The target is ribosome-binding factor A from Oscillospiraceae.

Target sequence: MASTKIERLNEDIKRELISIVSQMKDPRLDCFLTIMRVETAPDLTNAKVHISVLEGDQACEDAIKALKKGQGFIRGELSKRLHIKRSPEFTFVKDEGAAYAQKINEILRNINKNDN

Starting nanobody, numbered sequentially along the chain: QVQLVESGGGLVQAGDSLRLSCAASGLTFSTRGMGWFRQAPGREREFVASISRSGSTAYGTDSVKGRFAISRDNAKNTMYLQMNSLKPEDTAVYYCAAKIGKVLTPESIYWGQGTQVTVSS

Structure prediction before any mutation:
Amino acid sequence: MASTKIERLNEDIKRELISIVSQMKDPRLDCFLTIMRVETAPDLTNAKVHISVLEGDQACEDAIKALKKGQGFIRGELSKRLHIKRSPEFTFVKDEGAAYAQKINEILRNINKNDN
Amino acid sequence: QVQLVESGGGLVQAGDSLRLSCAASGLTFSTRGMGWFRQAPGREREFVASISRSGSTAYGTDSVKGRFAISRDNAKNTMYLQMNSLKPEDTAVYYCAAKIGKVLTPESIYWGQGTQVTVSS
Repeated sequence: MASTKIERLNEDIKRELISIVSQMKDPRLDCFLTIMRVETAPDLTNAKVHISVLEGDQACEDAIKALKKGQGFIRGELSKRLHIKRSPEFTFVKDEGAAYAQKINEILRNINKNDN
Repeated sequence: QVQLVESGGGLVQAGDSLRLSCAASGLTFSTRGMGWFRQAPGREREFVASISRSGSTAYGTDSVKGRFAISRDNAKNTMYLQMNSLKPEDTAVYYCAAKIGKVLTPESIYWGQGTQVTVSS
């Protein structure tokens, strides 16, 4: 897949993950969680999902454990929504590249936009 | 329609206390995680405190954790921020926020209009 196509796939996966995770009921996901980016391997077998949690590192690790436990549900839903034979296997990791303040400002910048 | 209305801000002296309130309507308050954020002039908005639907709390920095206490009263659809031992660096507009989804997006978080807290030395 060309780099532009994989970038679009990453955005599609991110959008669907946001919706799918919002259906999950694990209380460890009751935090201020952001999906920062998705990086899918070129062979589409694996994807890294970068997570940030405003409550801090422990809450982020707990949220990651909940996401990992729910991987079967997440992958099943993703395959149906994206019409693909097999979803990549997800690795959920703490986002290393962003500060809390940058995440909040990114969210605030998007509040005033009328996007589909 | 979701509305979040902050109150309790004002001008105080260093060392004073304030209690902020965030009254919520148009949502099922008891099922929502809630939070306080603040923004000083010329600075980025920063996380102050959060409280989960079950009452678990978190705080943004160590200096806040020892002085601020977040709480909620589900019967009154209200979240509070008790701010003790206020310092000039706490001067900011304080915003309450409510989650409607588990992942933060512009569509899954609601903000209040903010209340000004000014701490003079």

All structures and binding effects described here are computed, not measured.

## Mutant 1: Lys99Arg

Lys99, in the binder's CDR3, rests against target Cys31 and Phe32 and hydrogen-bonds to the Cys31 backbone. What happens with Lys99Arg?

Result: The substitution is predicted to weaken binding. Arginine keeps those contacts and adds a salt bridge to target Asp30, but binder Lys102 loses its own bridge there. The two positive side chains may be competing for one partner.

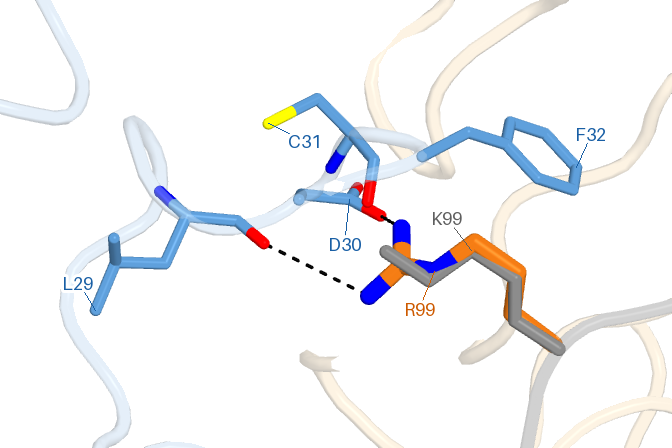
Lys99Arg beside target Asp30, Cys31 and Phe32, with the old side chain gray, the new one orange and target residues blue. The close-ups each come from a single predicted structure, whose polar contacts are dashed; only those that persist from model to model count as bonds in the text.

## Mutant 2: Lys102Val

CDR3's Lys102 lies across target Val21, Ser22 and Leu29 and pairs with Asp30. How does Lys102Val fare?

Result: A predicted gain makes this the working design. Valine touches the same three helix residues and forms a backbone hydrogen bond to Ser22, while binder Arg53 takes over the Asp30 salt bridge. A compact nonpolar group probably suits this largely hydrophobic patch.

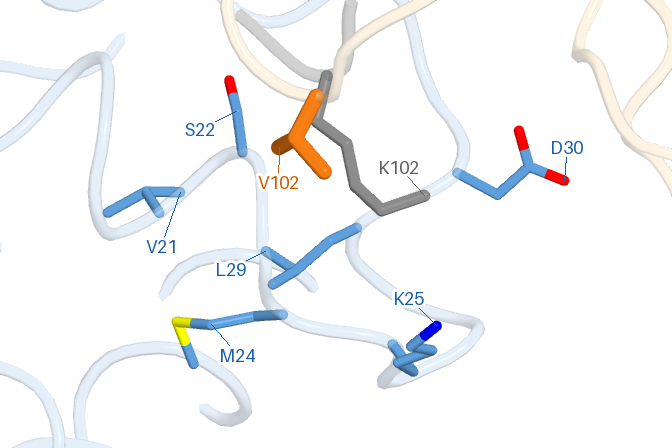
Lys102Val near target Val21, Ser22, Leu29 and Asp30.

## Mutant 3: Gly35Arg

Gly35, in CDR1, only grazes target Phe32. What does Gly35Arg do?

Result: Predicted binding weakens sharply. Arginine reaches target Phe32, the Asp30 backbone and the charge of Glu55, but the binder shifts. Its Phe47 leaves target Leu54, and its Ser50 loses Phe32 and a hydrogen bond to Glu55. The new contacts apparently cannot repay that disruption.

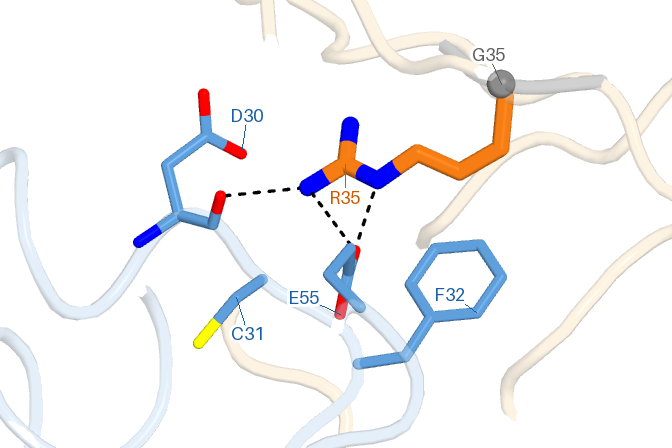
Gly35Arg with target Asp30, Phe32 and Glu55, the old binder laid onto the new pose.

## Mutant 4: Arg53Tyr

Arg53, in CDR2, holds target Asp30 through a salt bridge and a backbone hydrogen bond. Does Arg53Tyr change things?

Result: Predicted binding is about the same, and the working design keeps arginine. Tyrosine retains only the backbone bond, which suggests that the salt bridge adds little.

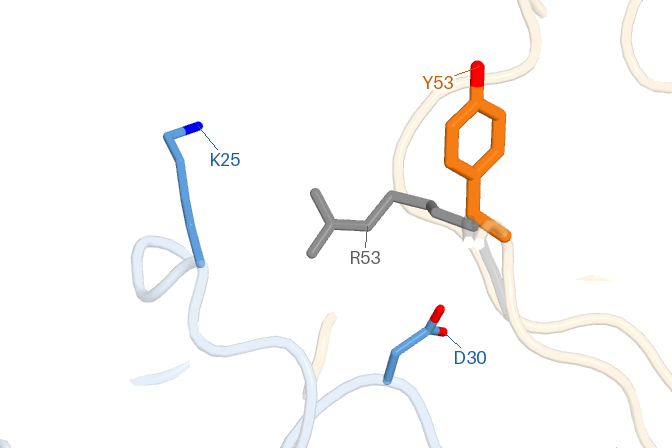
Arg53Tyr near target Lys25 and Asp30.

## Mutant 5: Val102Tyr/Pro106Gly/Ile109Asp

In CDR3, Val102 sits on target Val21, Ser22 and Leu29, Pro106 has no consistent partner, and Ile109 touches target Phe32. What comes of Val102Tyr/Pro106Gly/Ile109Asp?

Result: This is a large predicted loss, with no reliable pose from which to read contacts. Added bulk, a looser loop or a charge beside Phe32 could each contribute.

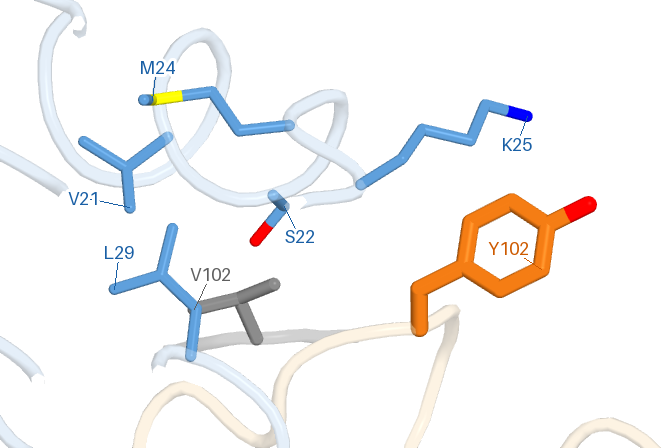
Val102Tyr near target Val21, Ser22 and Leu29, the mutant laid onto the earlier design's pose.

## Mutant 6: Gly33Asn

CDR1's Gly33 just brushes target Asp30. What is the effect of Gly33Asn?

Result: Binding is predicted to weaken, although asparagine now lies against Asp30. The contacts do not explain the loss, but glycine's small size or backbone freedom may matter here.

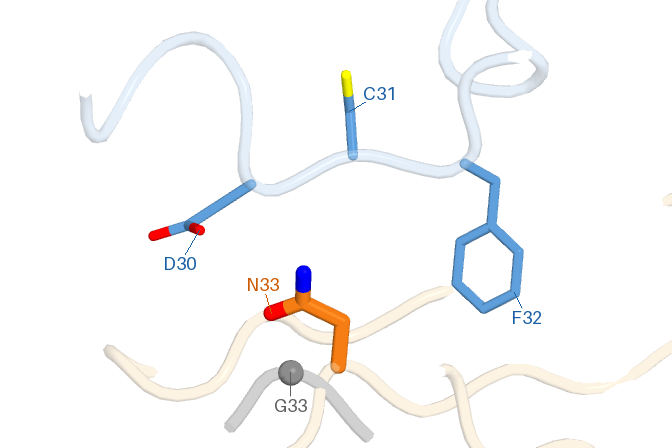
Gly33Asn beside target Asp30, Cys31 and Phe32.

## Mutant 7: Gly33Tyr/Gly101Asn/Val102Phe

Binder Gly33 and Gly101 lightly touch target Asp30 and Ser22, respectively, while Val102 covers Val21, Ser22 and Leu29. How does Gly33Tyr/Gly101Asn/Val102Phe compare?

Result: The trio gives a predicted loss. Tyr33 spans target Asp30 to Phe32 and hydrogen-bonds to Glu55, but Asn101 finds no steady partner and Phe102 keeps only Ser22. The pose shifts, costing binder Phe47 and Ser50 contacts. Crowding is plausible, though no single substitution can be blamed.

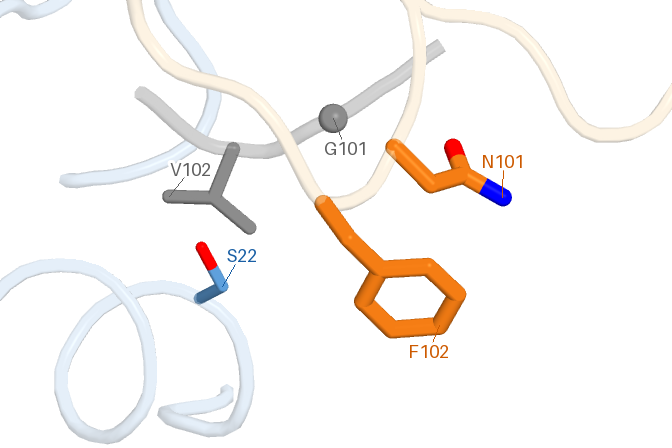
Val102Phe and Gly101Asn near target Ser22, the old binder laid onto the new pose.

## Mutant 8: Ser50Asp/Val103Ala/Leu104Asp

CDR2's Ser50 touches target Phe32 and hydrogen-bonds to Glu55. In CDR3, Val103 nestles among target Ile18, Val21, Leu33 and Ile35, while Leu104 touches Phe32 and pairs backbones with Leu33. What about Ser50Asp/Val103Ala/Leu104Asp?

Result: The mutant is predicted to weaken binding greatly. In a shifted pose, Asp50 faces the like charge of target Glu55 and Ala103 hardly reaches the target. Asp104 gives up the backbone pairing and forms a salt bridge with target Lys103. Repulsion and lost hydrophobic packing probably combine.

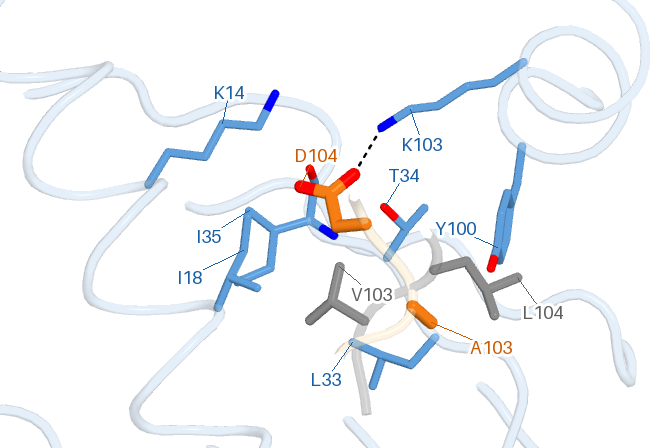
Leu104Asp and Val103Ala near target Ile18, Leu33, Thr34 and Lys103, the old binder laid onto the new pose.

## Mutant 9: Ser52Thr

Ser52, in CDR2, leans on target Asp30. Does the extra methyl group of Ser52Thr matter?

Result: It is predicted to strengthen binding, and Thr52 joins Val102 in the working design. Threonine still touches Asp30, and binder Ile109 picks up target Ile111. The branched side chain may steady CDR2, though the contacts give no clear explanation.

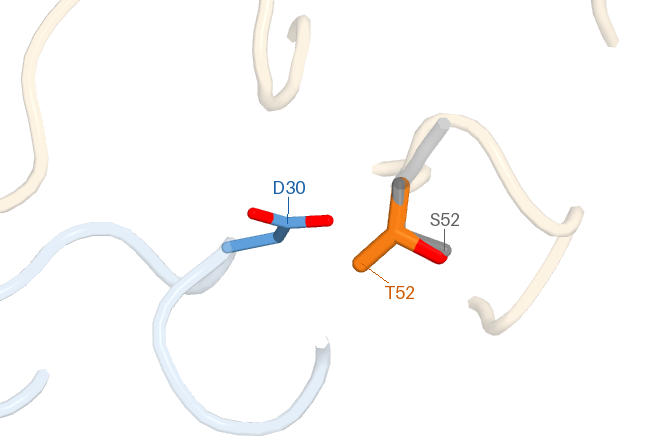
Ser52Thr beside target Asp30.

## Mutant 10: Gly35Phe

Binder Gly35 still makes only glancing contact with target Phe32. What follows from Gly35Phe?

Result: The outcome is a large predicted loss. The two rings meet, but binder Ser50 loses Phe32 and binder Val103 loses target Thr34. With these neighbors and in this pose, the added ring seems to displace existing packing.

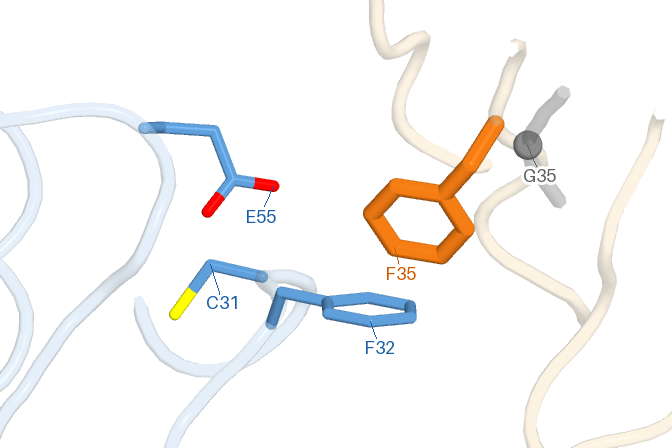
Gly35Phe near target Cys31, Phe32 and Glu55.

## Mutant 11: Lys99Pro

Binder Lys99 now hydrogen-bonds to the backbones of target Leu29 and Cys31 and lies against Cys31 and Phe32. How does Lys99Pro perform?

Result: Predicted binding falls steeply. Proline makes no lasting contact, the pose moves, and binder Val103 slips off target Thr34 and Ile35. Proline cannot donate hydrogen bonds and may also bend the base of CDR3.

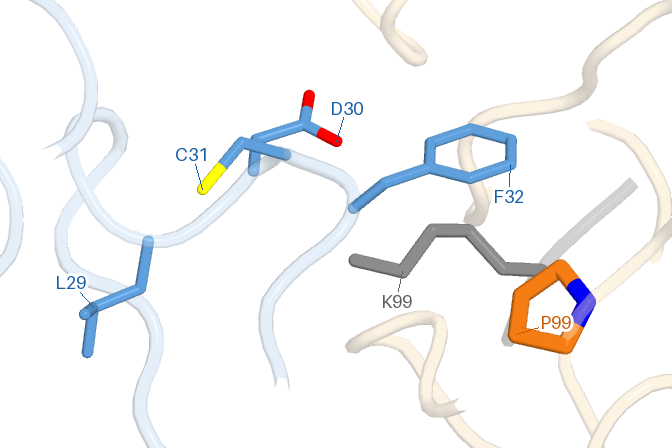
Lys99Pro beside target Leu29, Asp30, Cys31 and Phe32.

## Mutant 12: Gly33Tyr

Binder Gly33 skims target Asp30 and Phe32. What does Gly33Tyr do on its own?

Result: It is predicted to weaken binding substantially, even though tyrosine touches target Asp30, Cys31, Phe32 and Glu55 and hydrogen-bonds to the last. Those contacts leave the loss unexplained. As with asparagine, a side chain here may strain the fit.

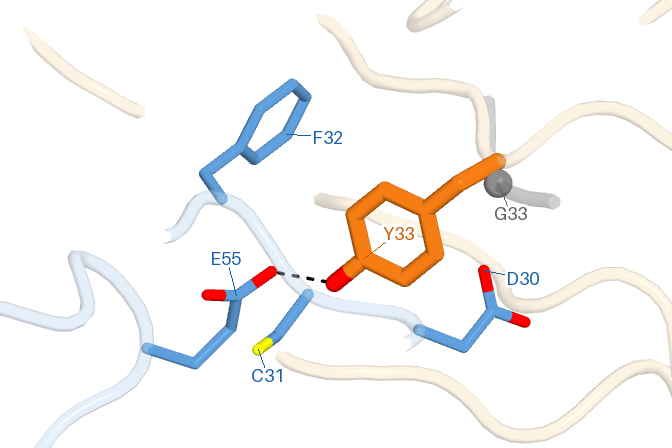
Gly33Tyr with target Asp30, Cys31, Phe32 and Glu55.

## Mutant 13: Pro106Trp

In the working design, CDR3's Pro106 meets Ile111 on the target's C-terminal helix. What happens with Pro106Trp?

Result: A predicted loss follows. Tryptophan settles against target Asn110 instead, while binder Ile109 loses target Phe32 and Val103 loses Thr34. Proline may help shape the loop that positions those residues.

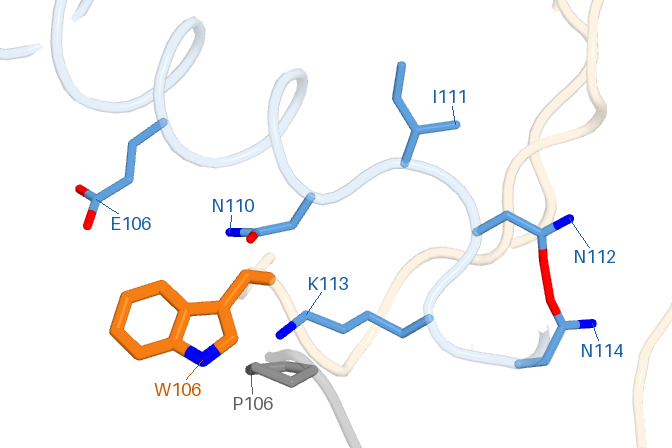
Pro106Trp near target Asn110 and Ile111.

## Mutant 14: Gly35Ala

Binder Gly35 sits at the edge of contact with target Phe32. How does Gly35Ala turn out?

Result: Binding is predicted to weaken. Alanine reaches Phe32, but the binder's framework residue Phe37 loses it. In this arrangement, even a methyl group appears to compete with a neighbor for the ring.

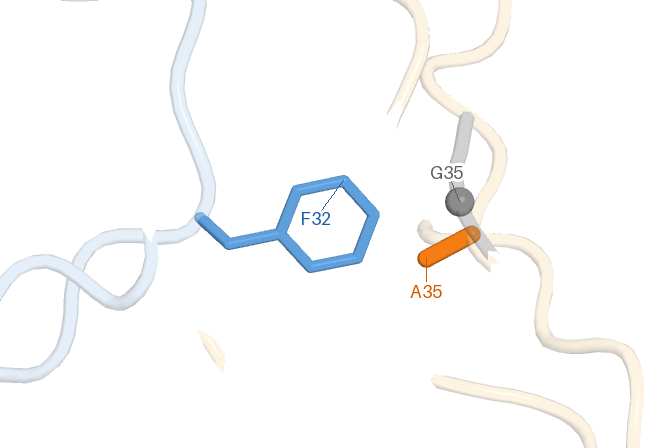
Gly35Ala beside target Phe32.

## Mutant 15: Thr105Ile

Thr105, in CDR3, rests on target Ile18. What is the effect of Thr105Ile?

Result: The substitution brings a predicted loss. Isoleucine touches the same Ile18 and finds no further partner, so the contacts offer no clear cause. Threonine's hydroxyl may help support the loop.

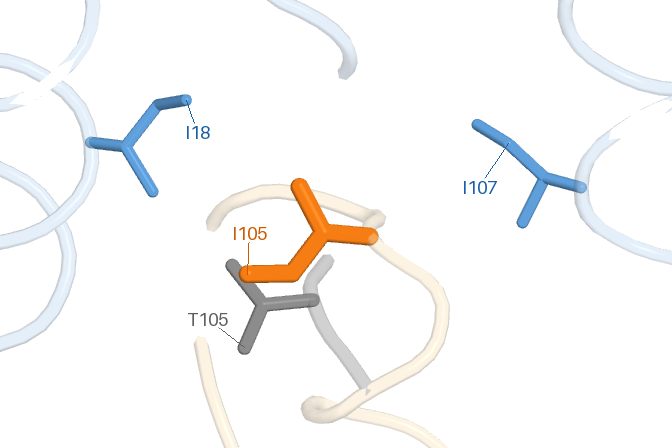
Thr105Ile near target Ile18 and Ile107.

## Mutant 16: Ile109Phe

Binder Ile109 bridges target Phe32 and Ile111. How does Ile109Phe compare?

Result: Predicted binding is much weaker. Phenylalanine keeps Phe32 but misses Ile111, and binder Val103 loses target Thr34. Shape seems to count alongside hydrophobicity, with a branched chain fitting better than a flat ring.

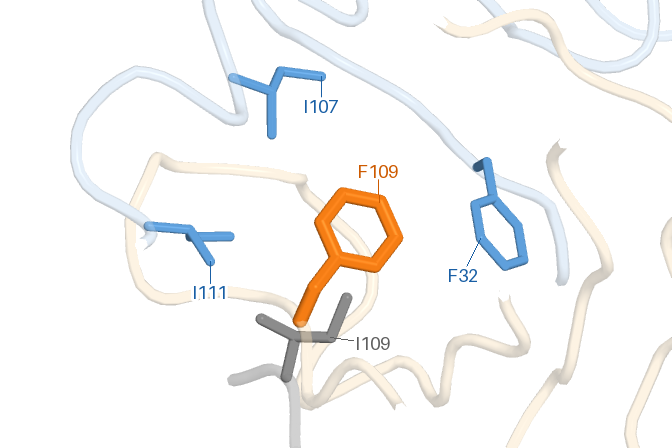
Ile109Phe among target Phe32, Ile107 and Ile111.

## Mutant 17: Gly35Phe/Arg53Tyr/Thr57Ser

Binder Gly35 and Arg53 make only faint contact with target Phe32 and Asp30, respectively, and CDR2's Thr57 has no steady partner. What comes of Gly35Phe/Arg53Tyr/Thr57Ser?

Result: Together they are predicted to strengthen binding, and all three enter the working design. The pose shifts, and Phe35 now touches target Phe32, Leu54 and Glu55. Tyr53 lies on target Pro27 and Asp30 and hydrogen-bonds to the Lys25 backbone, while Ser57 stays free.

Elsewhere, binder Arg45 gains a salt bridge to target Asp115 and binder Tyr59 reaches Glu55. Binder Phe37 and Ser50 let go of Phe32, and Ser50 loses its hydrogen bond to Glu55. Neither aromatic substitution helped alone in earlier designs, so the gain probably depends on the combination and its new pose.

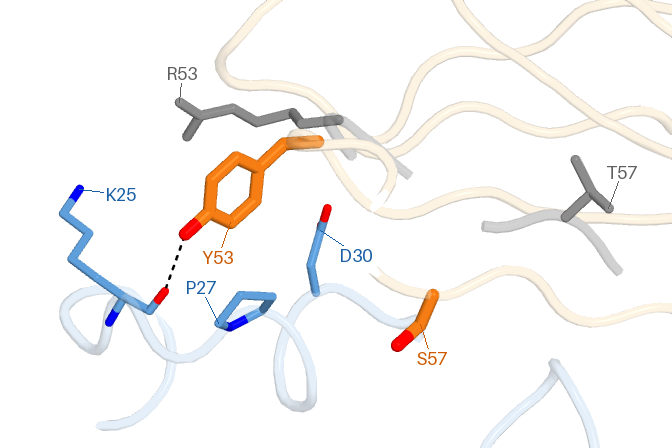
Arg53Tyr and Thr57Ser with target Lys25, Pro27 and Asp30.

## Mutant 18: Gly101Ile

CDR3's Gly101 now scarcely touches target Phe32. What does Gly101Ile do?

Result: It produces a large predicted loss. Isoleucine gets no better hold on Phe32, and binder Phe35 loses target Leu54. The loop may need glycine's flexibility at this position.

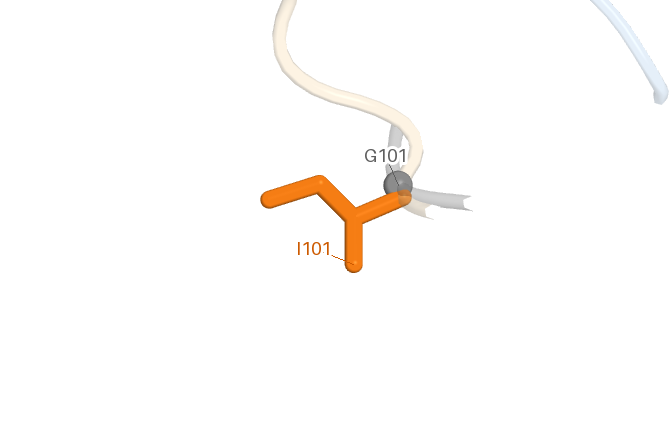
Gly101Ile, with no target residue close enough to be drawn.

## What this target wants

The best design is mutant 17, which carries Gly35Phe/Ser52Thr/Arg53Tyr/Thr57Ser/Lys102Val. It is predicted to bind far more strongly than the starting nanobody, and its interface is modelled with confidence.

Final sequence: QVQLVESGGGLVQAGDSLRLSCAASGLTFSTRGMFWFRQAPGREREFVASITYSGSSAYGTDSVKGRFAISRDNAKNTMYLQMNSLKPEDTAVYYCAAKIGVVLTPESIYWGQGTQVTVSS

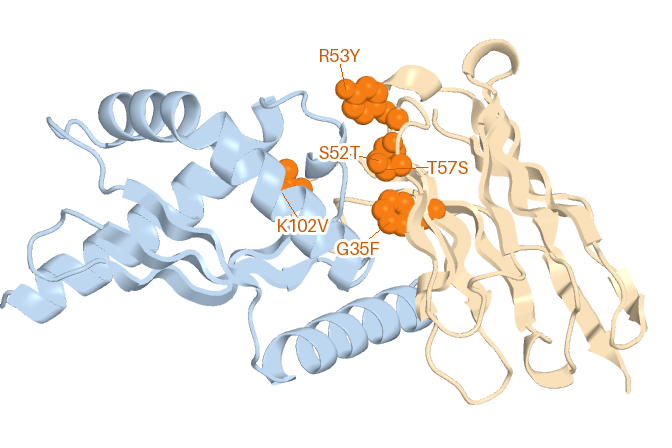
The final complex, with the target pale blue, the binder pale orange and side chains that differ from the start as orange spheres.

The predictions favor a well-fitted hydrophobic center around target Phe32, supplied by binder Phe35, Leu104, Ile109 and the long chain of Lys99. Compact nonpolar residues suit the target's Ile18 helix, where binder Val102 and Val103 sit, with Val102 also pairing backbones with target Leu33. Binder Phe37 and Phe47 cover target Leu54, while Pro106 and Trp111 meet Ile107, Leu108 and Ile111 on the target's C-terminal helix.

Around target Pro27 and Asp30, the favored arrangement has binder Thr52 and Tyr53, a salt bridge from Lys99 and backbone hydrogen bonds from Gly33 and Tyr53. Farther out, binder Glu44 and Arg45 pair with target Arg109 and Asp115, and binder Tyr59 hydrogen-bonds to target Asp62. These outer contacts were not tested individually.

The predictions favor keeping binder Gly33, Lys99, Gly101, Thr105, Pro106 and Ile109. They argue against aromatic rings at binder positions 106 and 109 and, less directly, against acidic residues facing target Glu55 or Phe32. Enlarging position 35 alone is also disfavored, since phenylalanine there accompanies a predicted gain only when CDR2 changes with it and the binder settles into a new pose.